User: The target is a CopG family ribbon-helix-helix protein from Stenotrophomonas.

Target sequence: MTLTPKPPLTAVLPKVSLSSTLRQALAARARAAGVSESEAVRQWLTAYLARPQLLRSPVAGPRDDRLSPIQASRDLADRVRREAQRQHVSVAELIRRVVAFQVL

Starting nanobody: QVQLVESGGGSVQAGGSLRLSCAASGQTFLLNTMGWFRQAPGKEREGVAALRTVSGSTYYADSVKGRFTVSLDNAKNTVYLQMNSLKPEDTALYYCAADAFIPLEDFFSGSLAYWGQGTQVTVSA

Structure prediction before any mutation:
């Protein structure tokens, strides 16, 4: 196996507020996989954006917690922003939906 | 990137049992839904069984309910298909498949991202 160079993480995605329940589920999933929460979210977003489909309703629950800052490549950040615009949702809501789909 | 490799196929007489395995490697935490399809010669590929990796929930084709069981071993990143009470009409090439963003209920009709090469199951009368 050849190692693929990682793109530089020169951008930061917008802040994402979410429920502590959802944040804890993300943390557990990332820990089980042996990756950081930021890396898990980057990989899910990358996979999602390759074949985006509308994830349903807004993510329910209180906004009493938040993700740690998610650093990303400029390309990923631009793709996330464009897809959120296409779907008429905020970047934060797109990220919440992707996370909720993976952990609930 | 994810690779899926099936094993455990073979020949068996009707009424017999086989267990198929699908070993996943690579970015396996991306695999939200995993399962099995089959294709007999000259027929359309059809879904057989699937599970959601986070919850363990399962979904089965009507033709295999009660006879087949899908399960996951998280430690080994391996999905199994236990096939009991096999019939000649179960003869097919069995494929493992998976996806990150297809819900369980859409697994059989969805366009899935990851596929194995298939393993042959032959059931003699």
């Amino acid at each position: 196996m050849t190692l693929t160079p990682k793109p530089p993480l020169t951008a930061v995605l917008p802040k994402v507020s979410l429920s502590s329940t959802l944040r804890q589920a993300l943390a557990a999933r990332a820990r089980a996989a042996g990756v950081s929460e930021s890396e898990a979210v980057r990989q899910w977003l990358t996979a999602y954006l390759a074949r985006p489909q509308l994830l349903r309703s807004p993510v329910a629950g209180p906004r009493d917690d938040r993700l740690s800052p998610i650093q990303a490549s400029r390309d990923l950040a631009d793709r996330v922003r464009r897809e959120a615009q296409r779907q008429h949702v905020s970047v934060a809501e797109l990220i919440r939906r992707v996370v909720a789909f993976q952990v609930l | 990137q994810v690779q899926l490799v099936e094993s455990g196929g073979g020949s068996v007489q009707a009424g017999g049992s086989l267990r198929l395995s699908c070993a996943a490697s690579g970015q396996t935490f991306l695999l939200n839904t995993m399962g099995w399809f089959r294709q007999a010669p000259g027929k359309e590929r059809e879904g057989v069984a699937a599970l959601r990796t986070v919850s363990g929930s399962t979904y089965y084709a009507d033709s295999v309910k009660g006879r087949f069981t899908v399960s996951l071993d998280n430690a080994k990143n391996t999905v199994y298909l236990q096939m009991n009470s096999l019939k000649p009409e179960d003869t097919a090439l069995y494929y493992c498949a998976a996806d990150a963003f297809i819900p369980l209920e859409d697994f059989f009709s969805g366009s899935l991202a990851y596929w194995g090469q298939g393993t042959q199951v032959t059931v003699s009368a």

All structures and binding outcomes here are predicted rather than measured.

Does the binder edit D106N, numbered sequentially along the chain, damage the interface?

Reply: No, predicted binding holds about level. Neither Asp106 in CDR3 nor its neutral replacement makes lasting contact with the target. The starting design remains the parent, the base for further edits.

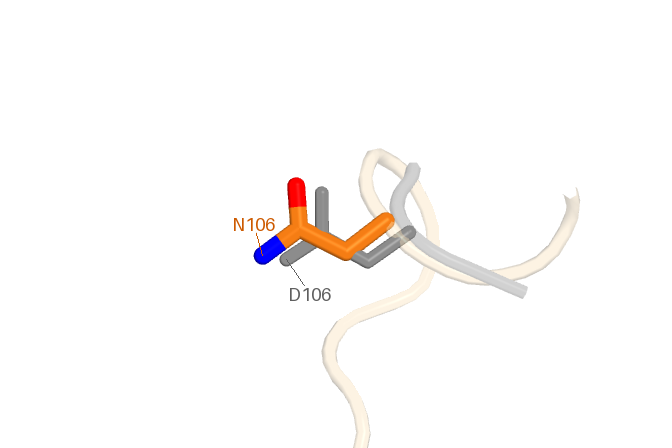
D106N, with the old side chain gray and the new orange; target residues, blue in close-ups, are too distant to appear. Throughout, dashed lines are the polar contacts of just the one model drawn; the description keeps to bonds found in a majority of the models.

User: Can F29E with F101I and L112V be regarded as beneficial?

Reply: No, this step is predicted to be highly detrimental. The binder's Phe29 in CDR1 and Phe101 in CDR3 both rest against target helices, including Trp44, while its Leu112 only grazes target Arg51. The variant cannot be placed reliably, plausibly because both rings are gone.

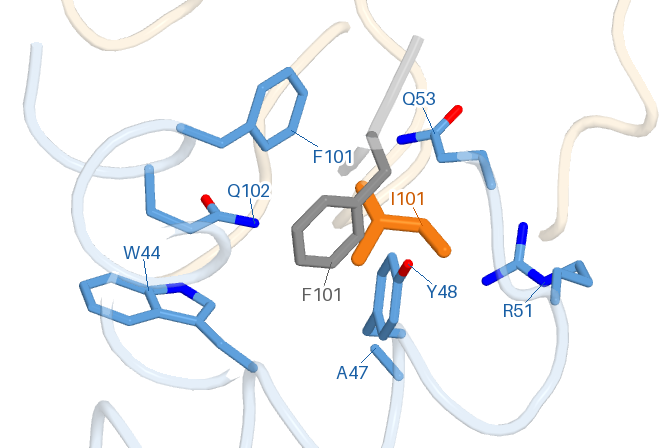
F101I beside target Trp44, Ala47, Tyr48 and Phe101.

User: Would dropping the combination F29Y, N32K and S111K mean missing a better binder?

Reply: No, it is predicted to bind about the same, so the parent stays. Binder Tyr29 adds a backbone hydrogen bond with target Trp44 but loses Ala40. In CDR1, Lys32 bonds to more target backbone than asparagine does, but approaches the target's like-charged Arg29. In CDR3, Lys111 loses serine's side-chain bond to target Arg51. Gains and losses may cancel.

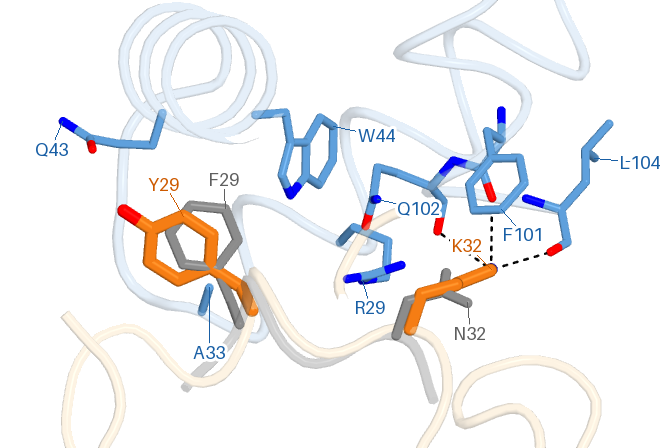
F29Y and N32K with target Arg29, Trp44, Phe101, Gln102 and Leu104.

User: Do N32K, P103L and S111K leave binding unchanged?

Reply: No, predicted binding goes up, and all three edits enter the parent. Binder Asn32 hydrogen-bonds to the backbone of target Phe101; the longer lysine also reaches Leu104. In CDR3, Leu103 trades proline's packing on target Phe101 for several glancing contacts, and Lys111 keeps only the backbone bond to target Arg51. Binder Arg52 loses its bonds to the target backbone. No edit can be credited alone.

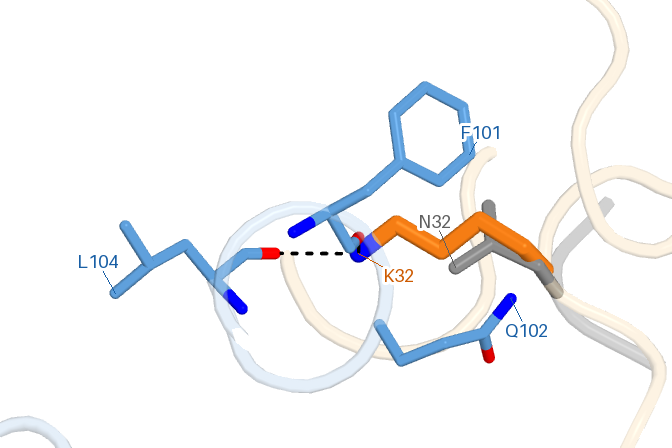
N32K with target Phe101, Gln102 and Leu104.

User: Can you tell me whether L30H, D99S and F101L damage the interface?

Reply: Yes, predicted binding suffers badly. The binder gives up Leu30's nonpolar contact with target Trp44 and Ala47, Asp99's salt bridge to target Arg51, and its own Phe101 ring. No dependable complex emerges, and any of these losses could be responsible.

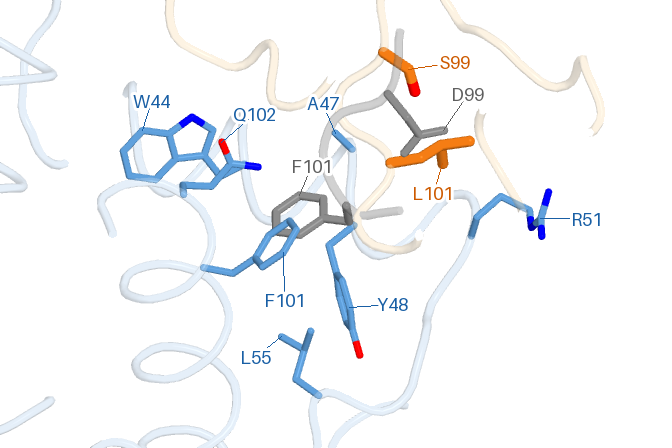
F101L and D99S with target Trp44, Tyr48 and Arg51.

User: Is F101Y alone beneficial?

Reply: No, it is expected to be strongly detrimental. Tyrosine keeps phenylalanine's contacts with target Trp44, Ala47, Tyr48, Val98, Phe101 and Gln102, and even hydrogen-bonds to the Trp44 backbone. The contacts don't explain the drop, though burying a hydroxyl in this largely nonpolar pocket may be costly.

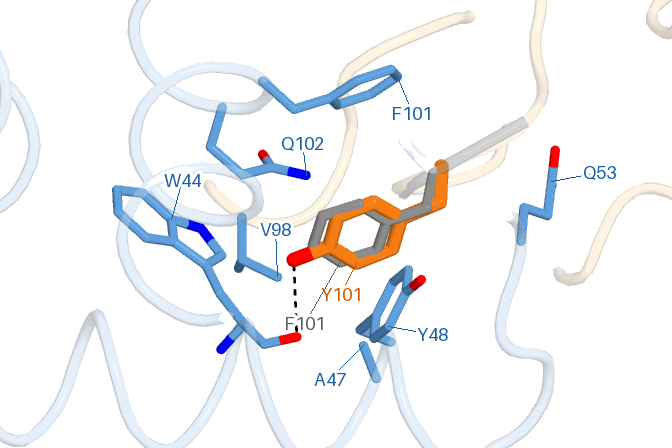
F101Y among target Trp44, Tyr48, Val98 and Phe101.

User: If I drop K32Y with F108E and A113D, do I miss a better binder?

Reply: No, predicted binding declines steeply. Binder Tyr32 lies against target Phe101 and Gln102 but lacks lysine's hydrogen bonds, a possible cause. In CDR3, Asp113 turns a faint contact with target Arg51 into a salt bridge without rescuing the design, and position 108 stays off the interface.

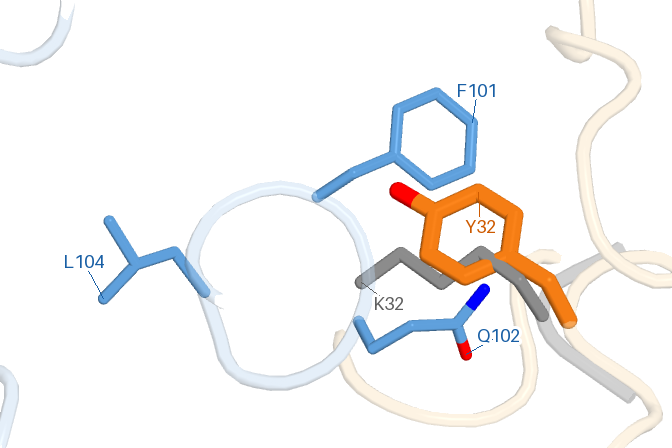
K32Y with target Phe101, Gln102 and Leu104.

User: Is binding unchanged by F29Y, T53S and F107W?

Reply: No, modelled binding rises, making this the parent. Binder Tyr29 retains phenylalanine's contacts with target Arg29, Ala33, Ala40, Gln43 and Trp44, adding Val35 and a backbone hydrogen bond with Trp44. Ser53 in CDR2 newly brushes target Arg29 and Leu104, while CDR3 position 107 still has no stable contact. Tyrosine's wider reach may help, but its effect isn't isolated.

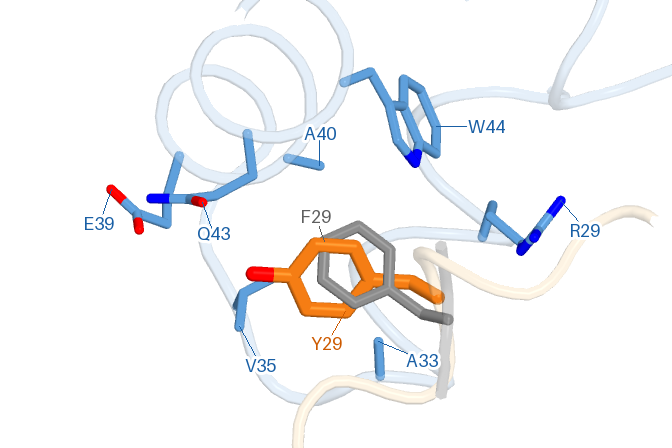
F29Y with target Arg29, Val35, Ala40 and Trp44.

User: Does F108E by itself harm the interface?

Reply: No, it is predicted to benefit binding, and it joins the parent. Neither side chain holds a contact with the target, so the contacts offer no explanation. This suggests that the earlier loss with K32Y and A113D came from those partners, although the parent has since changed.

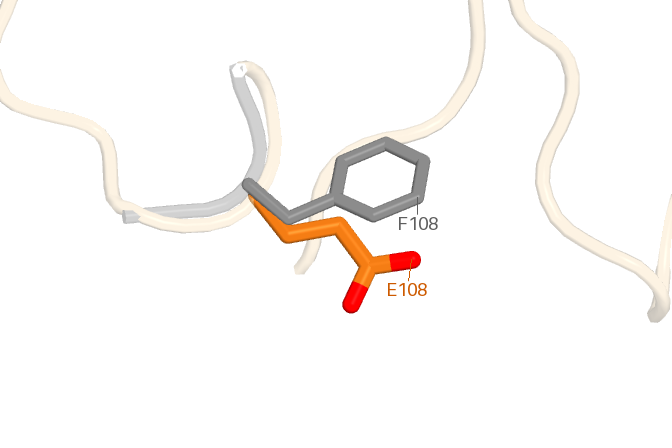
F108E, with no target residue near enough to draw.

User: Would you count F101S, I102M and K111L together as beneficial?

Reply: No, they are computed to be very detrimental. In the parent, Phe101 fills the target pocket, Ile102 touches only lightly and Lys111 makes a backbone bond to target Arg51. The variant finds no convincing placement, perhaps because serine is too small and polar to replace the ring.

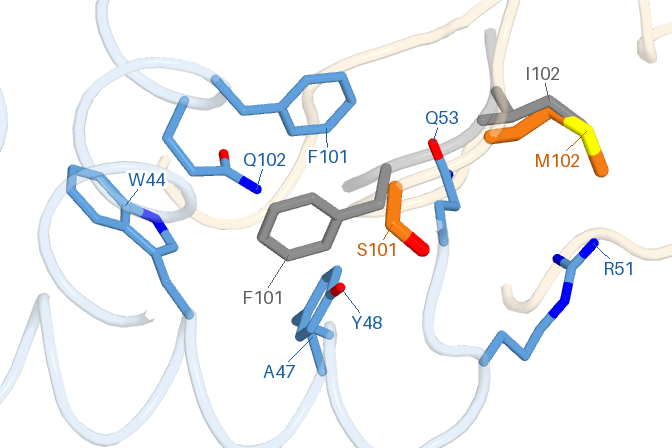
F101S and I102M with target Trp44, Tyr48, Gln53 and Phe101.

User: Would skipping the single edit D99S cost me a better binder?

Reply: No, predicted binding falls sharply. Asp99 in CDR3 pairs with the target's positive Arg51, and with neutral serine the binding arrangement becomes uncertain. As nothing else is edited, that salt bridge appears central.

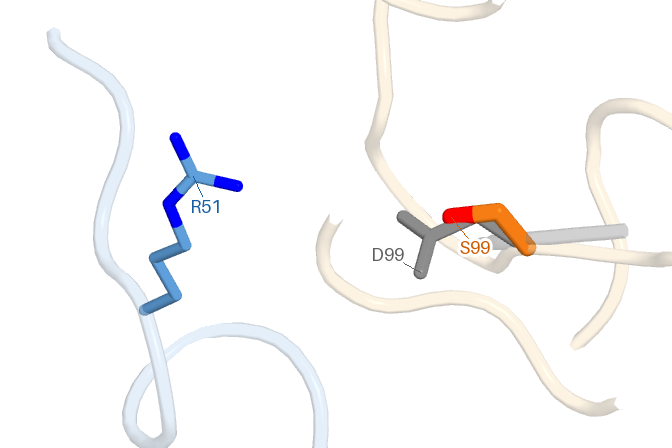
D99S with target Arg51.

User: Do Y29F, F101Y and L112V leave binding as it is?

Reply: No, expected binding goes far down. Binder Phe29 loses target Val35, and binder Tyr101 bonds to the backbone of target Trp44 but no longer packs against that residue. Binder Val112, like leucine, skims target Arg51. F101Y is a likely contributor, given its result alone.

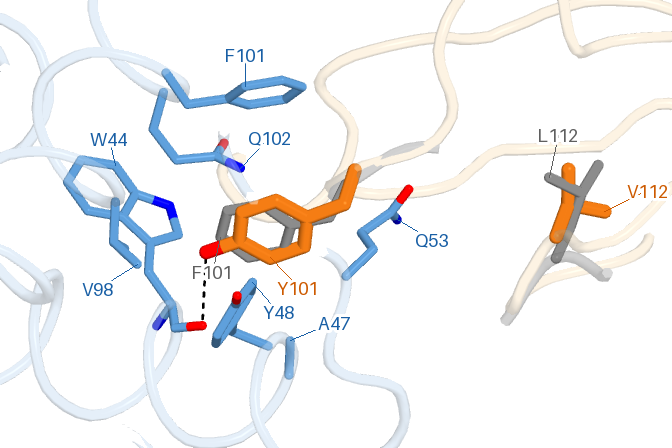
F101Y and L112V with target Trp44, Tyr48 and Val98.

User: Do the reversions Y29F, K32N and S53T damage the interface?

Reply: Yes, modelled binding suffers greatly. Binder Phe29 loses target Val35, Gln43 and the bond with Trp44. Binder Asn32 lacks lysine's bonds to the backbone of target Gln102 and Leu104, although binder Arg52 picks up the latter. Binder Thr53 loses a faint contact. A looser CDR1 grip is a reasonable reading.

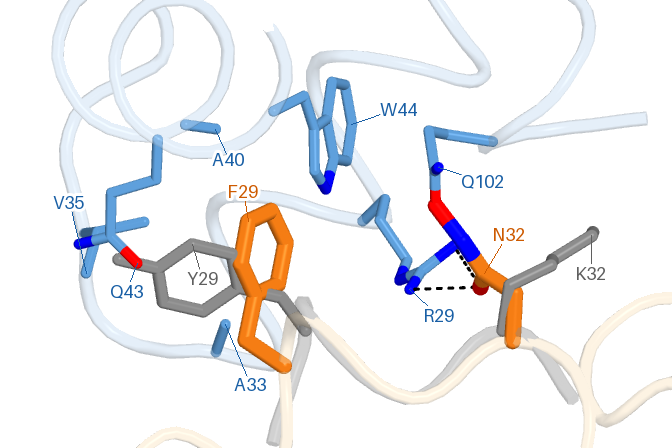
Y29F and K32N with target Val35, Gln43, Trp44 and Gln102.

User: Can Y29F with S55T and K111Y be considered beneficial?

Reply: No, the prediction is much worse. Binder Phe29 gives up target Val35, Ala40 and the Trp44 bond, and binder Val54 and Phe101 each lose a contact. Binder Tyr111 adds packing on target Arg51, and Thr55 in CDR2 now grazes target Leu104, apparently without compensating.

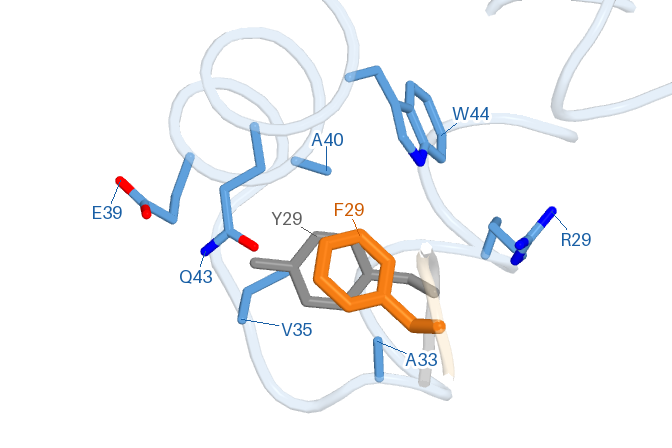
Y29F with target Val35, Ala40 and Trp44.

User: Would I miss a better binder by dropping A100N with F101D and L103Q?

Reply: No, computed binding declines severely. In the parent, Ala100 makes a backbone bond to target Gln102 and Leu103 leans on target Phe101. The variant has no trustworthy bound structure, and putting charged aspartate into the nonpolar pocket is a probable cause.

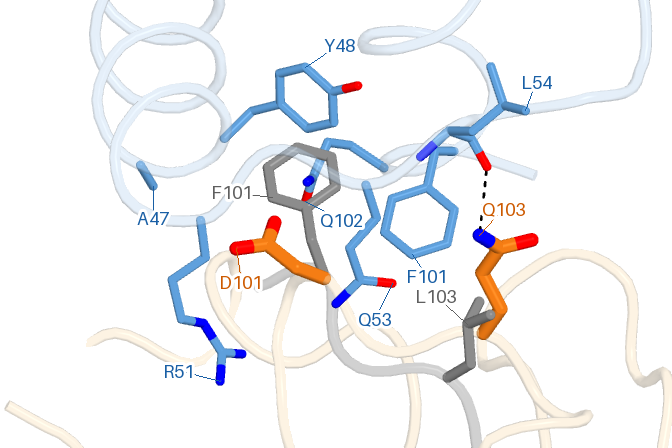
F101D and L103Q with target Tyr48, Phe101 and Gln102.

User: Does binding stay the same with Y29F, A100Y and L112I?

Reply: No, predicted binding drops a long way. Binder Phe29 again loses target Val35 and the Trp44 bond. Binder Tyr100 keeps its backbone bond and adds packing on target Ala47, but its bulk may disturb neighbouring Phe101, which loses its bond to target Gln53. Binder position 112 stays peripheral.

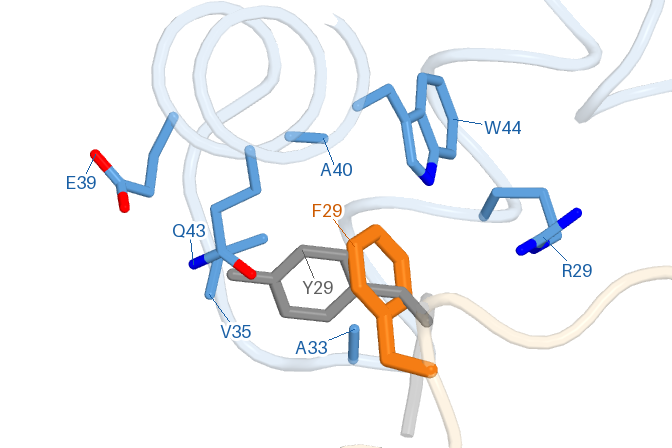
Y29F with target Arg29, Val35 and Trp44.

User: Which design is best overall, and what does this target want?

Reply: The best carries F29Y, N32K, T53S, P103L, F107W, F108E and S111K. It is predicted to bind far better than the start, with a confidently modelled interface.

Final sequence: QVQLVESGGGSVQAGGSLRLSCAASGQTYLLKTMGWFRQAPGKEREGVAALRSVSGSTYYADSVKGRFTVSLDNAKNTVYLQMNSLKPEDTALYYCAADAFILLEDWESGKLAYWGQGTQVTVSA

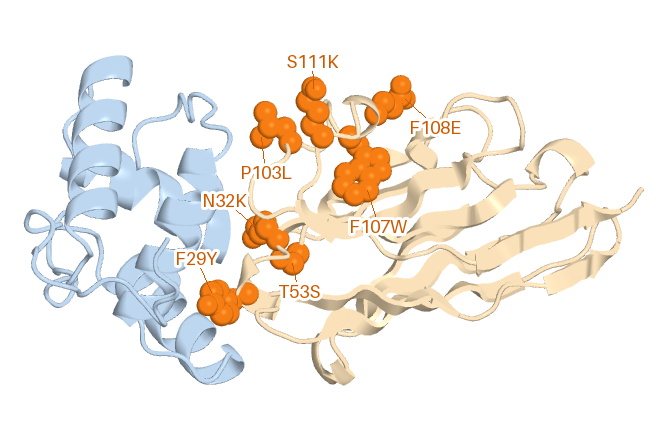
The final complex, with the target pale blue, the binder pale orange and side chains that differ from the start as orange spheres.

The predictions most clearly favor two CDR3 anchors: phenylalanine at 101, in the pocket around target Trp44, Ala47, Tyr48, Val98 and Phe101, and negatively charged aspartate at 99, facing target Arg51. In CDR1 they favor tyrosine at 29, spread across target Ala33, Val35, Ala40 and Trp44, and a long hydrogen-bond donor, lysine, at 32, reaching the target's C-terminal backbone. Both CDR1 preferences rest on combined edits. Glutamate at binder position 108 is favored despite making no lasting contact.

They argue against shrinking the binder's Phe101 or making it polar, even by one hydroxyl, against neutralizing Asp99, and against trading the contacts of Tyr29 and Lys32 for extra ones elsewhere.